Side-chain edits in an antibody Fv designed against a translation elongation factor-like protein

The target was a translation elongation factor-like protein from the Microgenomates group: MAKEGKKVGIVTHFYDKLGVGIIKLEGPLKKGDHLRFEGHSTNFDQVVSEMQFDHKDIDSGAKGKEVGIKLDDKVREGDKVYLV

The starting Fv, numbered sequentially along each chain: VH: QVQLVQSGAEVKKPGSSVKVSCKASGGSFSMAGYSWVRQAPGQGLEWMGWILPNNGETNYAQKFQGRVIITADESSNTAYMELNSLKSEDTAVYYCAKLEPDLDDRENDDYIGFPAIWGQGTMVTVSS VL: DIVLTQTPLSLPVSLGDQASISCRSSQSLLDSNGNTYLHWYLQKPGQSPKLLIYKVSNRDSGVPDRFSGSGSGTDFTLKISRVEAEDLGVYFCSQTDRESRSTFGAGTKLELK

In silico complex, binder last:
């Protein structure tokens, strides 16, 4: 069981062919952060390697933004995202 | 800003192969698809195929099926197009282009995108 | 395969003129999700194509508002309200289908009279 982390967002969409998840941030996030994705059919960890906002590569995202993140596995709308 | 820098011009003989590279800078290489499009001298634009670097999936125009191989290397942020069995009619400028997906349409997950950012082009001349 | 027919193929203008370029598709470009992926590119002499308009009417970042796109179904138009010297070159319409395969019109050369 991984350490319980601070919730930093919720998945709002997943573009399956591109492998990109859209996450509405509830806290700050940056490249290199370790994330846990949790939902009914979702349970995996990954490092933030690539992140976009408004079609631009970004190094960090602030609370309130919807950011695109390259994901290693599938997620679904409503999945919770934790900084671990 | 994203920039696509392609390998230099090549002169080839009929029957040989060419492999053109397209290096992306400015990040997000694995979050987008890439197309290859060519333009023969004085002619229009002809789509050859695309690749998704994140998983290696490709889609080739029927005209090039069996002769074109499109690949990508995520570690170097580089896409490649190899065209085999070259003929004189393959003389053209070859462009790579980054595809812009429609991220405002959340019901269209299968759409990879349209050519938005283009490399500078690579002239390939096929002559005996 | 979807064929795009551009008219005219050559469009001589004076600076300051209005210009209008037509693109006609062999079949409707309205897809099953309600999108129309019809785009316009400008290729200046010696340069690669550059995106001007995507999805019929959306200007790409940095494209002046003198460029406008319109149309639906099979008939599309690119307009330039006041042609400037930097607008000269070859204009291509293009479509992407549901598998993101592209086809291109033959091009319209915008040139000085």
């Amino acid at each position: 069981m991984a350490k319980e982390g601070k919730k930093v967002g919720i998945v709002t969409h997943f573009y399956d062919k591109l492998g990109v998840g859209i996450i509405k941030l509830e806290g700050p996030l940056k490249k290199g952060d370790h994330l846990r994705f949790e939902g009914h059919s979702t349970n995996f960890d990954q490092v933030v390697s690539e992140m976009q906002f408004d079609h631009k590569d970004i190094d960090s995202g602030a609370k309130g933004k919807e950011v695109g993140i390259k994901l290693d596995d599938k997620v679904r709308e409503g999945d919770k995202v934790y900084l671990v | 800003q994203v920039q696509l820098v392609q390998s230099g011009a090549e002169v080839k003989k009929p029957g040989s192969s060419v492999k053109v590279s397209c290096k992306a800078s400015g990040g997000s290489f694995s979050m987008a698809g890439y197309s290859w499009v060519r333009q023969a001298p004085g002619q229009g634009l002809e789509w050859m195929g695309w690749i998704l670097p994140n998983n290696g999936e490709t889609n080739y125009a029927q005209k090039f099926q069996g002769r074109v191989i499109i690949t990508a290397d995520e570690s170097s942020n580089t896409a490649y197009m190899e065209l085999n069995s070259l003929k004189s009619e393959d003389t053209a400028v070859y462009y790579c282009a980054k595809l812009e997906p429609d991220l405002d349409d959340r019901e269209n997950d299968d759409y990879i995108g349209f050519p938005a950012i283009w490399g500078q082009g690579t002239m390939v001349t096929v002559s005996s | 395969d979807i064929v795009l027919t551009q008219t005219p193929l050559s469009l001589p203008v004076s600076l300051g003129d209005q210009a209008s370029i037509s693109c006609r598709s062999s079949q409707s470009l309205l897809d099953s999700n309600g999108n129309t992926y019809l785009h316009w590119y400008l290729q200046k002499p010696g340069q690669s194509p550059k995106l001007l308009i995507y999805k019929v009417s959306n200007r790409d970042s940095g494209v002046p508002d003198r460029f406008s796109g319109s149309g639906s179904g099979t008939d599309f138009t690119l307009k330039i309200s006041r042609v400037e010297a930097e607008d000269l070159g070859v204009y291509f319409c293009s479509q992407t289908d549901r598998e993101s395969r592209s086809t291109f019109g033959a091009g319209t050369k915008l040139e000085l009279k």

All structures and effects were computed, by comparing predicted interfaces, and none was measured.

In the candidate combining VH Ser30 to Arg, Leu103 to Gln and Asp109 to Thr, predicted recognition of the target was poorer than at the start. Arg30, in CDR-H1, put positive charge beside target Lys70, probably repelling it. In CDR-H3, Gln103 packed against target Ile22 instead of Tyr15, and Thr109 lost the hydrogen bond to target His13.

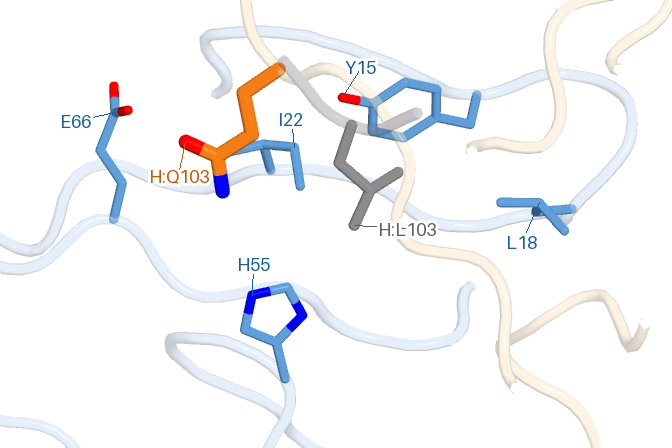
VH Leu103 (old, gray) to Gln (new, orange), with target Tyr15, Ile22 and His55 (blue). Dashes in these pictures mark polar contacts in a single prediction; a bond that most other predictions lack is treated as absent in the text.

Introduced into the starting design, VH Glu100 to Gln and Phe114 to Trp produced a predicted gain in binding. Both CDR-H3 residues lay against target His55, which the larger indole reached where phenylalanine had not. The neutral Gln100 hydrogen-bonded to target Gln52 instead of His55. This became the best design so far.

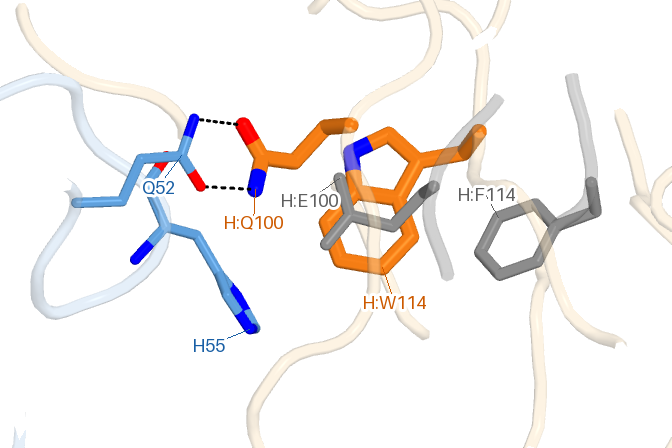
VH Glu100 to Gln and Phe114 to Trp, with target Gln52 and His55.

VH Glu57 to Asp with Arg106 to Val was probably neutral and was not kept. The shorter Asp57, in CDR-H2, lost the salt bridge to target Lys17. Val106, in CDR-H3, still touched target His13 but gave up bonds to Thr12 and Glu66. These exposed polar contacts may have contributed little.

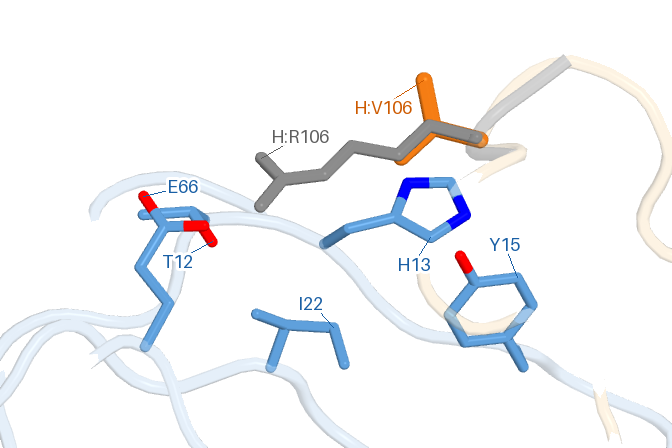
VH Arg106 to Val, with target Thr12, His13 and Glu66.

Given VH Gln100 to Leu and Leu103 to Arg, the Fv was expected to bind far worse. Leu100 could not hydrogen-bond to target Gln52. Arg103 paired with target Asp54, abandoning backbone bonds to Tyr15 and His55 and the hydrophobic patch of Tyr15, Val20 and Ile22, which presumably suited a charge poorly.

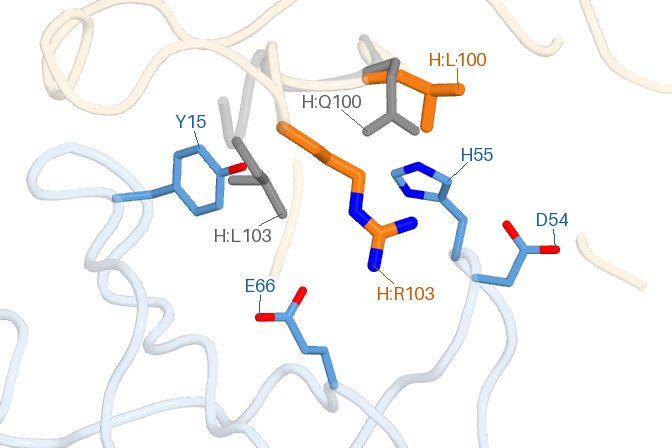
VH Leu103 to Arg and Gln100 to Leu near target Asp54 and His55, with the old binder laid onto the new pose.

Changing VH Gln100 to Phe, Leu103 to Pro and Asp104 to Thr hurt predicted binding. Phe100 kept contact with target His55 but not Gln52. Pro103, which has no backbone NH to donate, merely grazed target Tyr15, and Thr104 lost an already marginal contact.

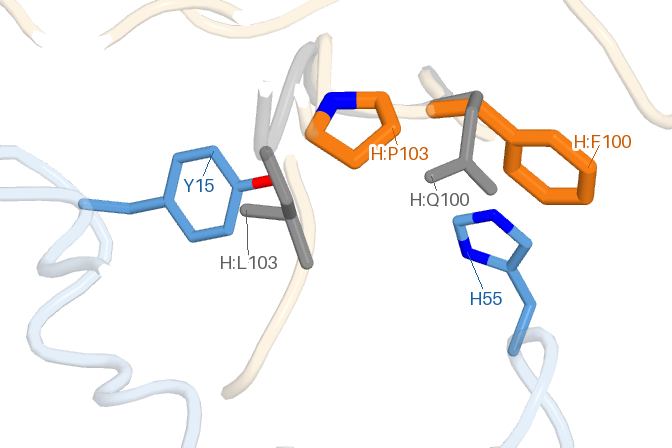
VH Leu103 to Pro and Gln100 to Phe near target Tyr15 and His55, with the old binder laid onto the new pose.

With VH Glu57 to Lys, VH Leu103 to Pro and VL Ser61 to Leu (CDR-L2), predicted recognition was far poorer than in the best design so far. The Fv could not be placed reliably, so explanations were speculative: Lys57 would reverse a charge that had paired with target Lys17, and proline would again disturb CDR-H3.

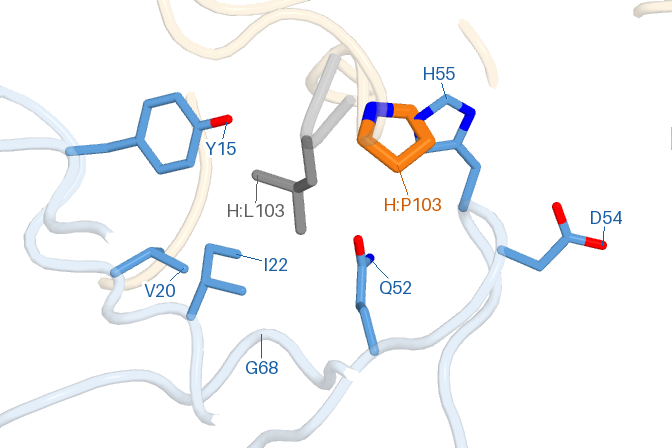
VH Leu103 to Pro near target Tyr15, Val20 and Ile22, with the variant laid onto the earlier pose.

Introducing VH Leu52 to Phe and Lys98 to Asp produced a large predicted loss in binding. Phe52, in CDR-H2, added target Leu18 to its Lys17 contact, but CDR-H1 lost backbone bonds to target Glu50. Asp98 replaced a positive charge near target Asp57 with a negative one, plausibly an unfavorable exchange.

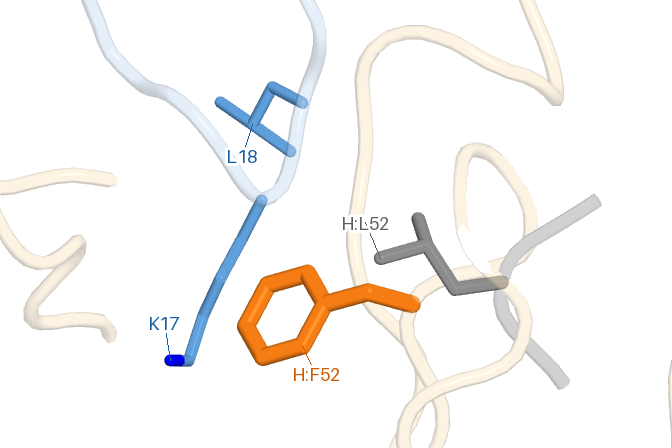
VH Leu52 to Phe, with target Lys17 and Leu18.

VH Phe29 to Ile, Gln100 to His and Asp102 to Glu probably made a much weaker binder. His100 bonded to the backbone of target His55 instead of to Gln52, while Glu102 retained its His55 bond. Ile29 lost a faint contact with target Glu50, and neighboring CDR-H1 backbone bonds to that residue disappeared.

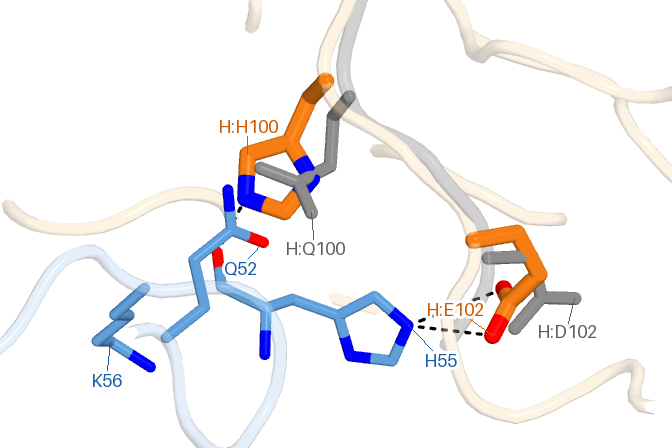
VH Gln100 to His and Asp102 to Glu, with target Gln52 and His55.

Given VH Leu103 to Pro and Arg106 to Tyr, the Fv was likely to bind far worse. The pose shifted, Pro103 lost leucine's backbone bonds and most of its packing, and Tyr106 retained only target His13.

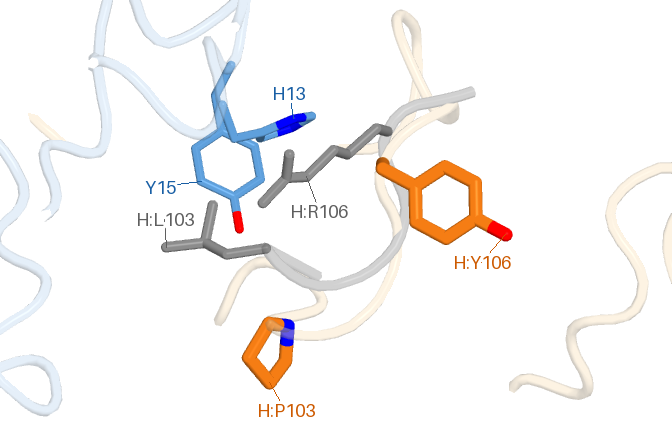
VH Leu103 to Pro and Arg106 to Tyr near target His13 and Tyr15, with the old binder laid onto the new pose.

Changing VH Ser30 to His and Asp105 to Glu helped predicted binding, giving a new best design so far. Serine had bonded to target Glu50 and Lys70 through backbone contacts. Histidine packed against both and added a side-chain bond to Glu50, probably because its largely neutral ring could sit between opposite charges. Glu105 preserved the backbone bond to target Tyr15.

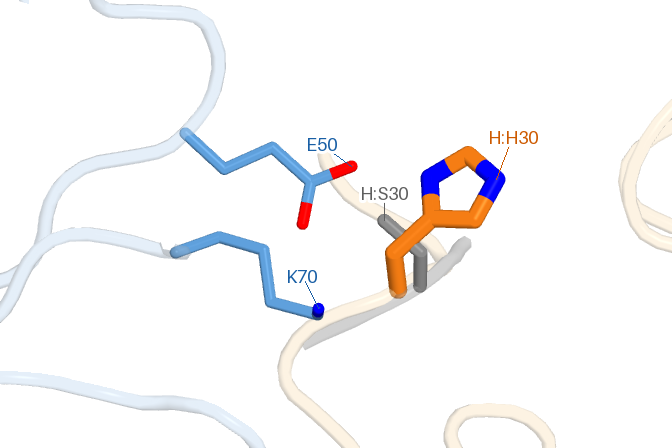
VH Ser30 to His, with target Glu50 and Lys70.

In the candidate with VH Leu52 to Ile, VH Arg106 to Tyr and VL Asp97 to Thr, predicted recognition improved, and all were carried forward. Tyr106 extended arginine's packing on target His13 and Ile22 to Tyr15, its hydroxyl replacing the Glu66 salt bridge with a hydrogen bond. Ile52 still touched target Lys17, and Thr97, in CDR-L3, made no stable contact. Tyrosine was the likeliest contributor, though it was not tested alone.

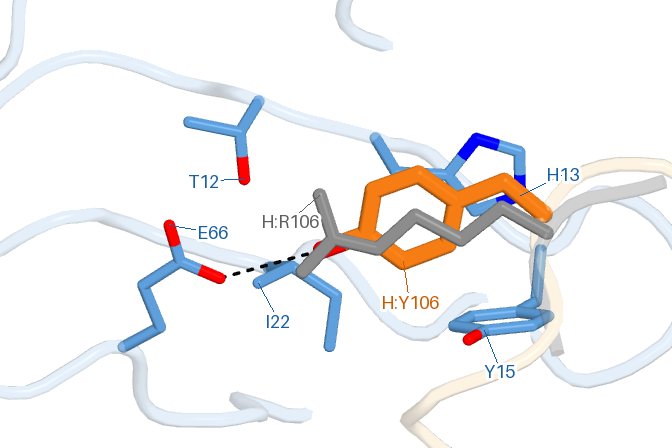
VH Arg106 to Tyr, with target His13, Tyr15, Ile22 and Glu66.

Introduced into this design, VH Pro101 to Trp and Asp102 to Thr produced a large predicted loss. Trp101 spread from target Leu18 across Tyr15, Val20 and Ile22, but Thr102 and Leu103 lost their backbone bonds to the target. The bulky ring may have displaced the loop.

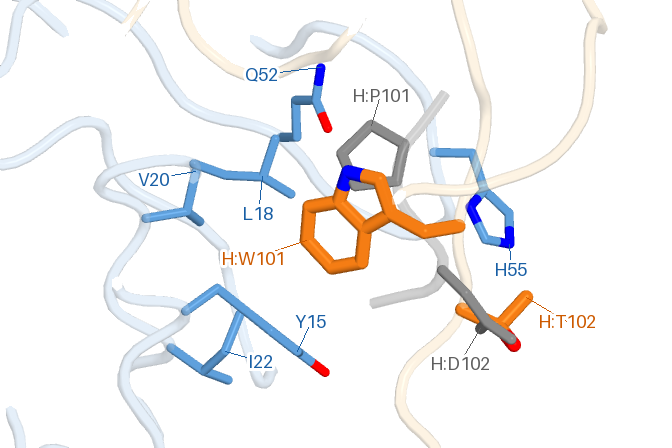
VH Pro101 to Trp and Asp102 to Thr, with target Tyr15, Leu18, Val20 and Ile22.

VH Gly33 to Tyr with Asp109 to Glu probably weakened binding. Tyr33, in CDR-H1, packed against target Leu18, yet VH Leu103 lost its packing on target Ile22 and His55, suggesting crowding. Glu109 lost only a marginal contact with target Lys17.

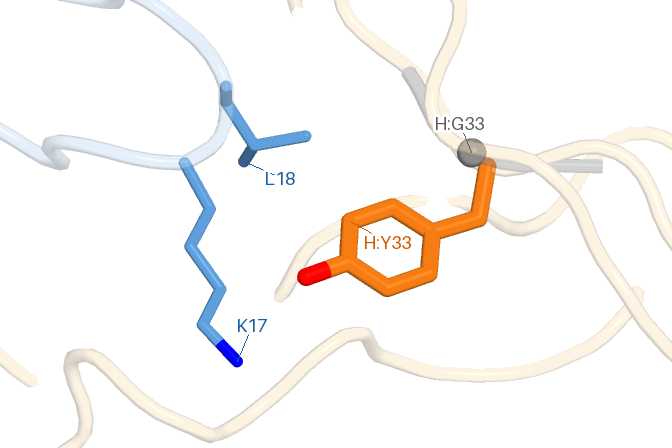
VH Gly33 to Tyr, with target Lys17 and Leu18.

Given VH Leu103 to Pro and Glu105 to Asp, the Fv was expected to bind far worse. Both positions lost their backbone bonds to target Tyr15, and Pro103 touched only target His55. Because Asp105 had made that bond in an earlier design, proline was the likelier cause.

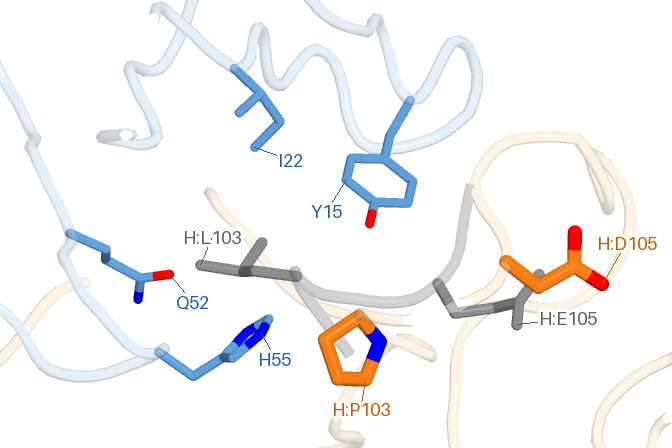
VH Leu103 to Pro and Glu105 to Asp, with target Tyr15, Ile22 and His55.

Changing VH Ile52 to Phe and Glu105 to Ala hurt predicted binding. Ala105 kept the backbone bond to target Tyr15. Phe52 moved from target Lys17 to Leu18, and CDR-H1 again lost contacts, hinting that the ring was too large here.

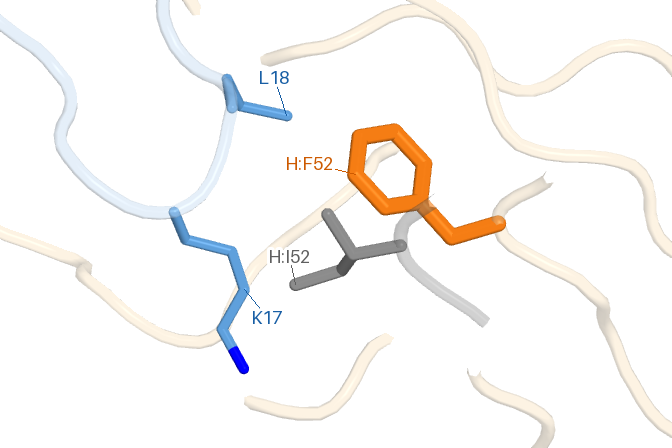
VH Ile52 to Phe, with target Lys17 and Leu18.

With VH His30 to Ser, Pro101 to His and Leu103 to Pro, predicted recognition was far poorer. Ser30 gave up the side-chain bond to target Glu50. His101 gained packing on target Tyr15, but Pro103 lost both Tyr15 and Ile22.

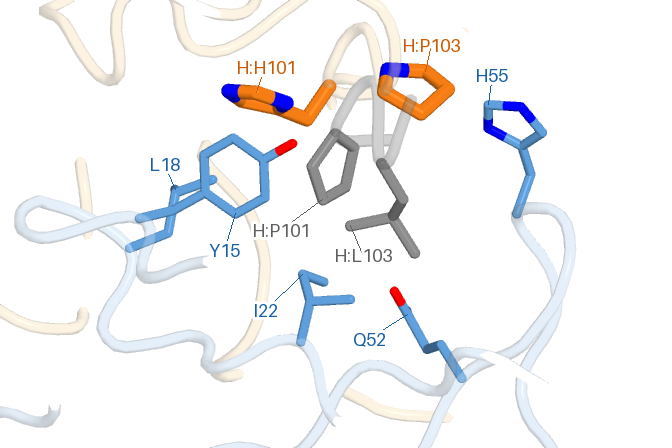
VH Leu103 to Pro and Pro101 to His, with target Tyr15, Leu18 and Ile22.

Introducing VH Asn54 to Asp, Tyr106 to Ile and Trp114 to Thr produced a large predicted loss. Asp54, in CDR-H2, lost the bonds to target Lys70 and the Lys17 backbone, the latter probably requiring asparagine's amide donor. Ile106 retained only target His13, and Thr114 no longer reached target His55.

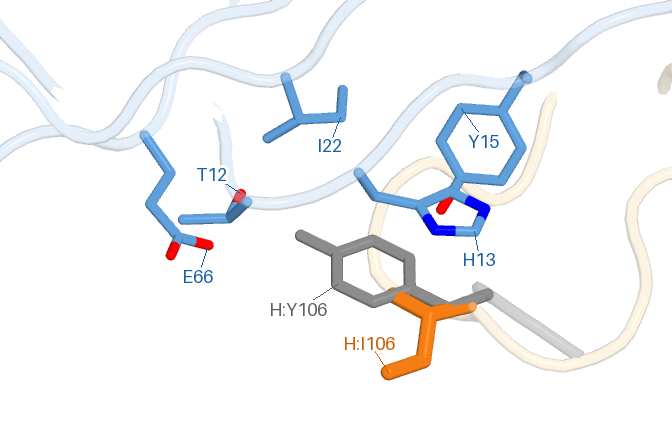
VH Tyr106 to Ile, with target His13, Tyr15, Ile22 and Glu66.

VH Ser28 to Arg with Pro101 to Asn probably made a weaker binder. Arg28, in CDR-H1, traded hydrogen bonds to target Asp57 for a salt bridge to Asp59. Asn101 left target Leu18 and bonded to Gln52, apparently at the expense of VH Gln100.

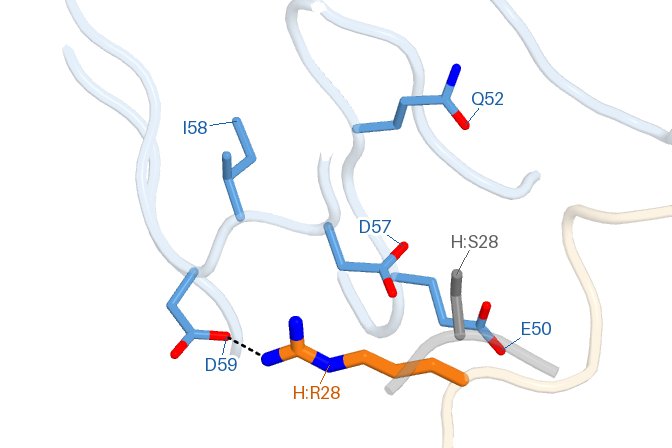
VH Ser28 to Arg, with target Glu50, Asp57 and Asp59.

The best design overall carried VH His30, Ile52, Gln100, Glu105, Tyr106 and Trp114 with VL Thr97. It had a confidently modelled interface and was predicted to bind far better than the starting Fv: VH: QVQLVQSGAEVKKPGSSVKVSCKASGGSFHMAGYSWVRQAPGQGLEWMGWIIPNNGETNYAQKFQGRVIITADESSNTAYMELNSLKSEDTAVYYCAKLQPDLDEYENDDYIGWPAIWGQGTMVTVSS VL: DIVLTQTPLSLPVSLGDQASISCRSSQSLLDSNGNTYLHWYLQKPGQSPKLLIYKVSNRDSGVPDRFSGSGSGTDFTLKISRVEAEDLGVYFCSQTTRESRSTFGAGTKLELK

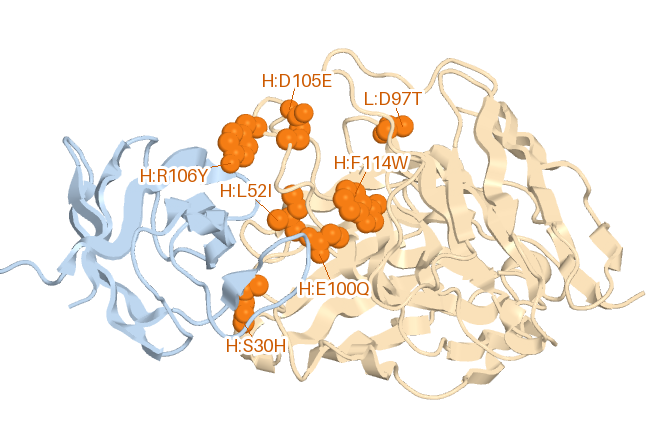
The final complex, with the target pale blue, the binder pale orange and the changed side chains as orange spheres.

Although edits were never tested singly, the predictions favored a VH-dominated interface with CDR-H3 bonded through its backbone to target Tyr15. The surface around target His13, Tyr15, Leu18 and Ile22 suited VH Pro101, a hydrophobic Leu103 and an aromatic Tyr106. Target Gln52 and His55 suited a neutral amide at VH position 100 and a large ring at 114. Near target Glu50 and Lys70, the predictions favored His30 beside the well-packed Met31, and near target Lys17, an aliphatic residue at VH position 52 and an amide at 54. They disfavored candidates with proline or polar residues at VH position 103, arginine at 30, or rings at 33, 52 or 101, where added contacts repeatedly came at the cost of existing ones.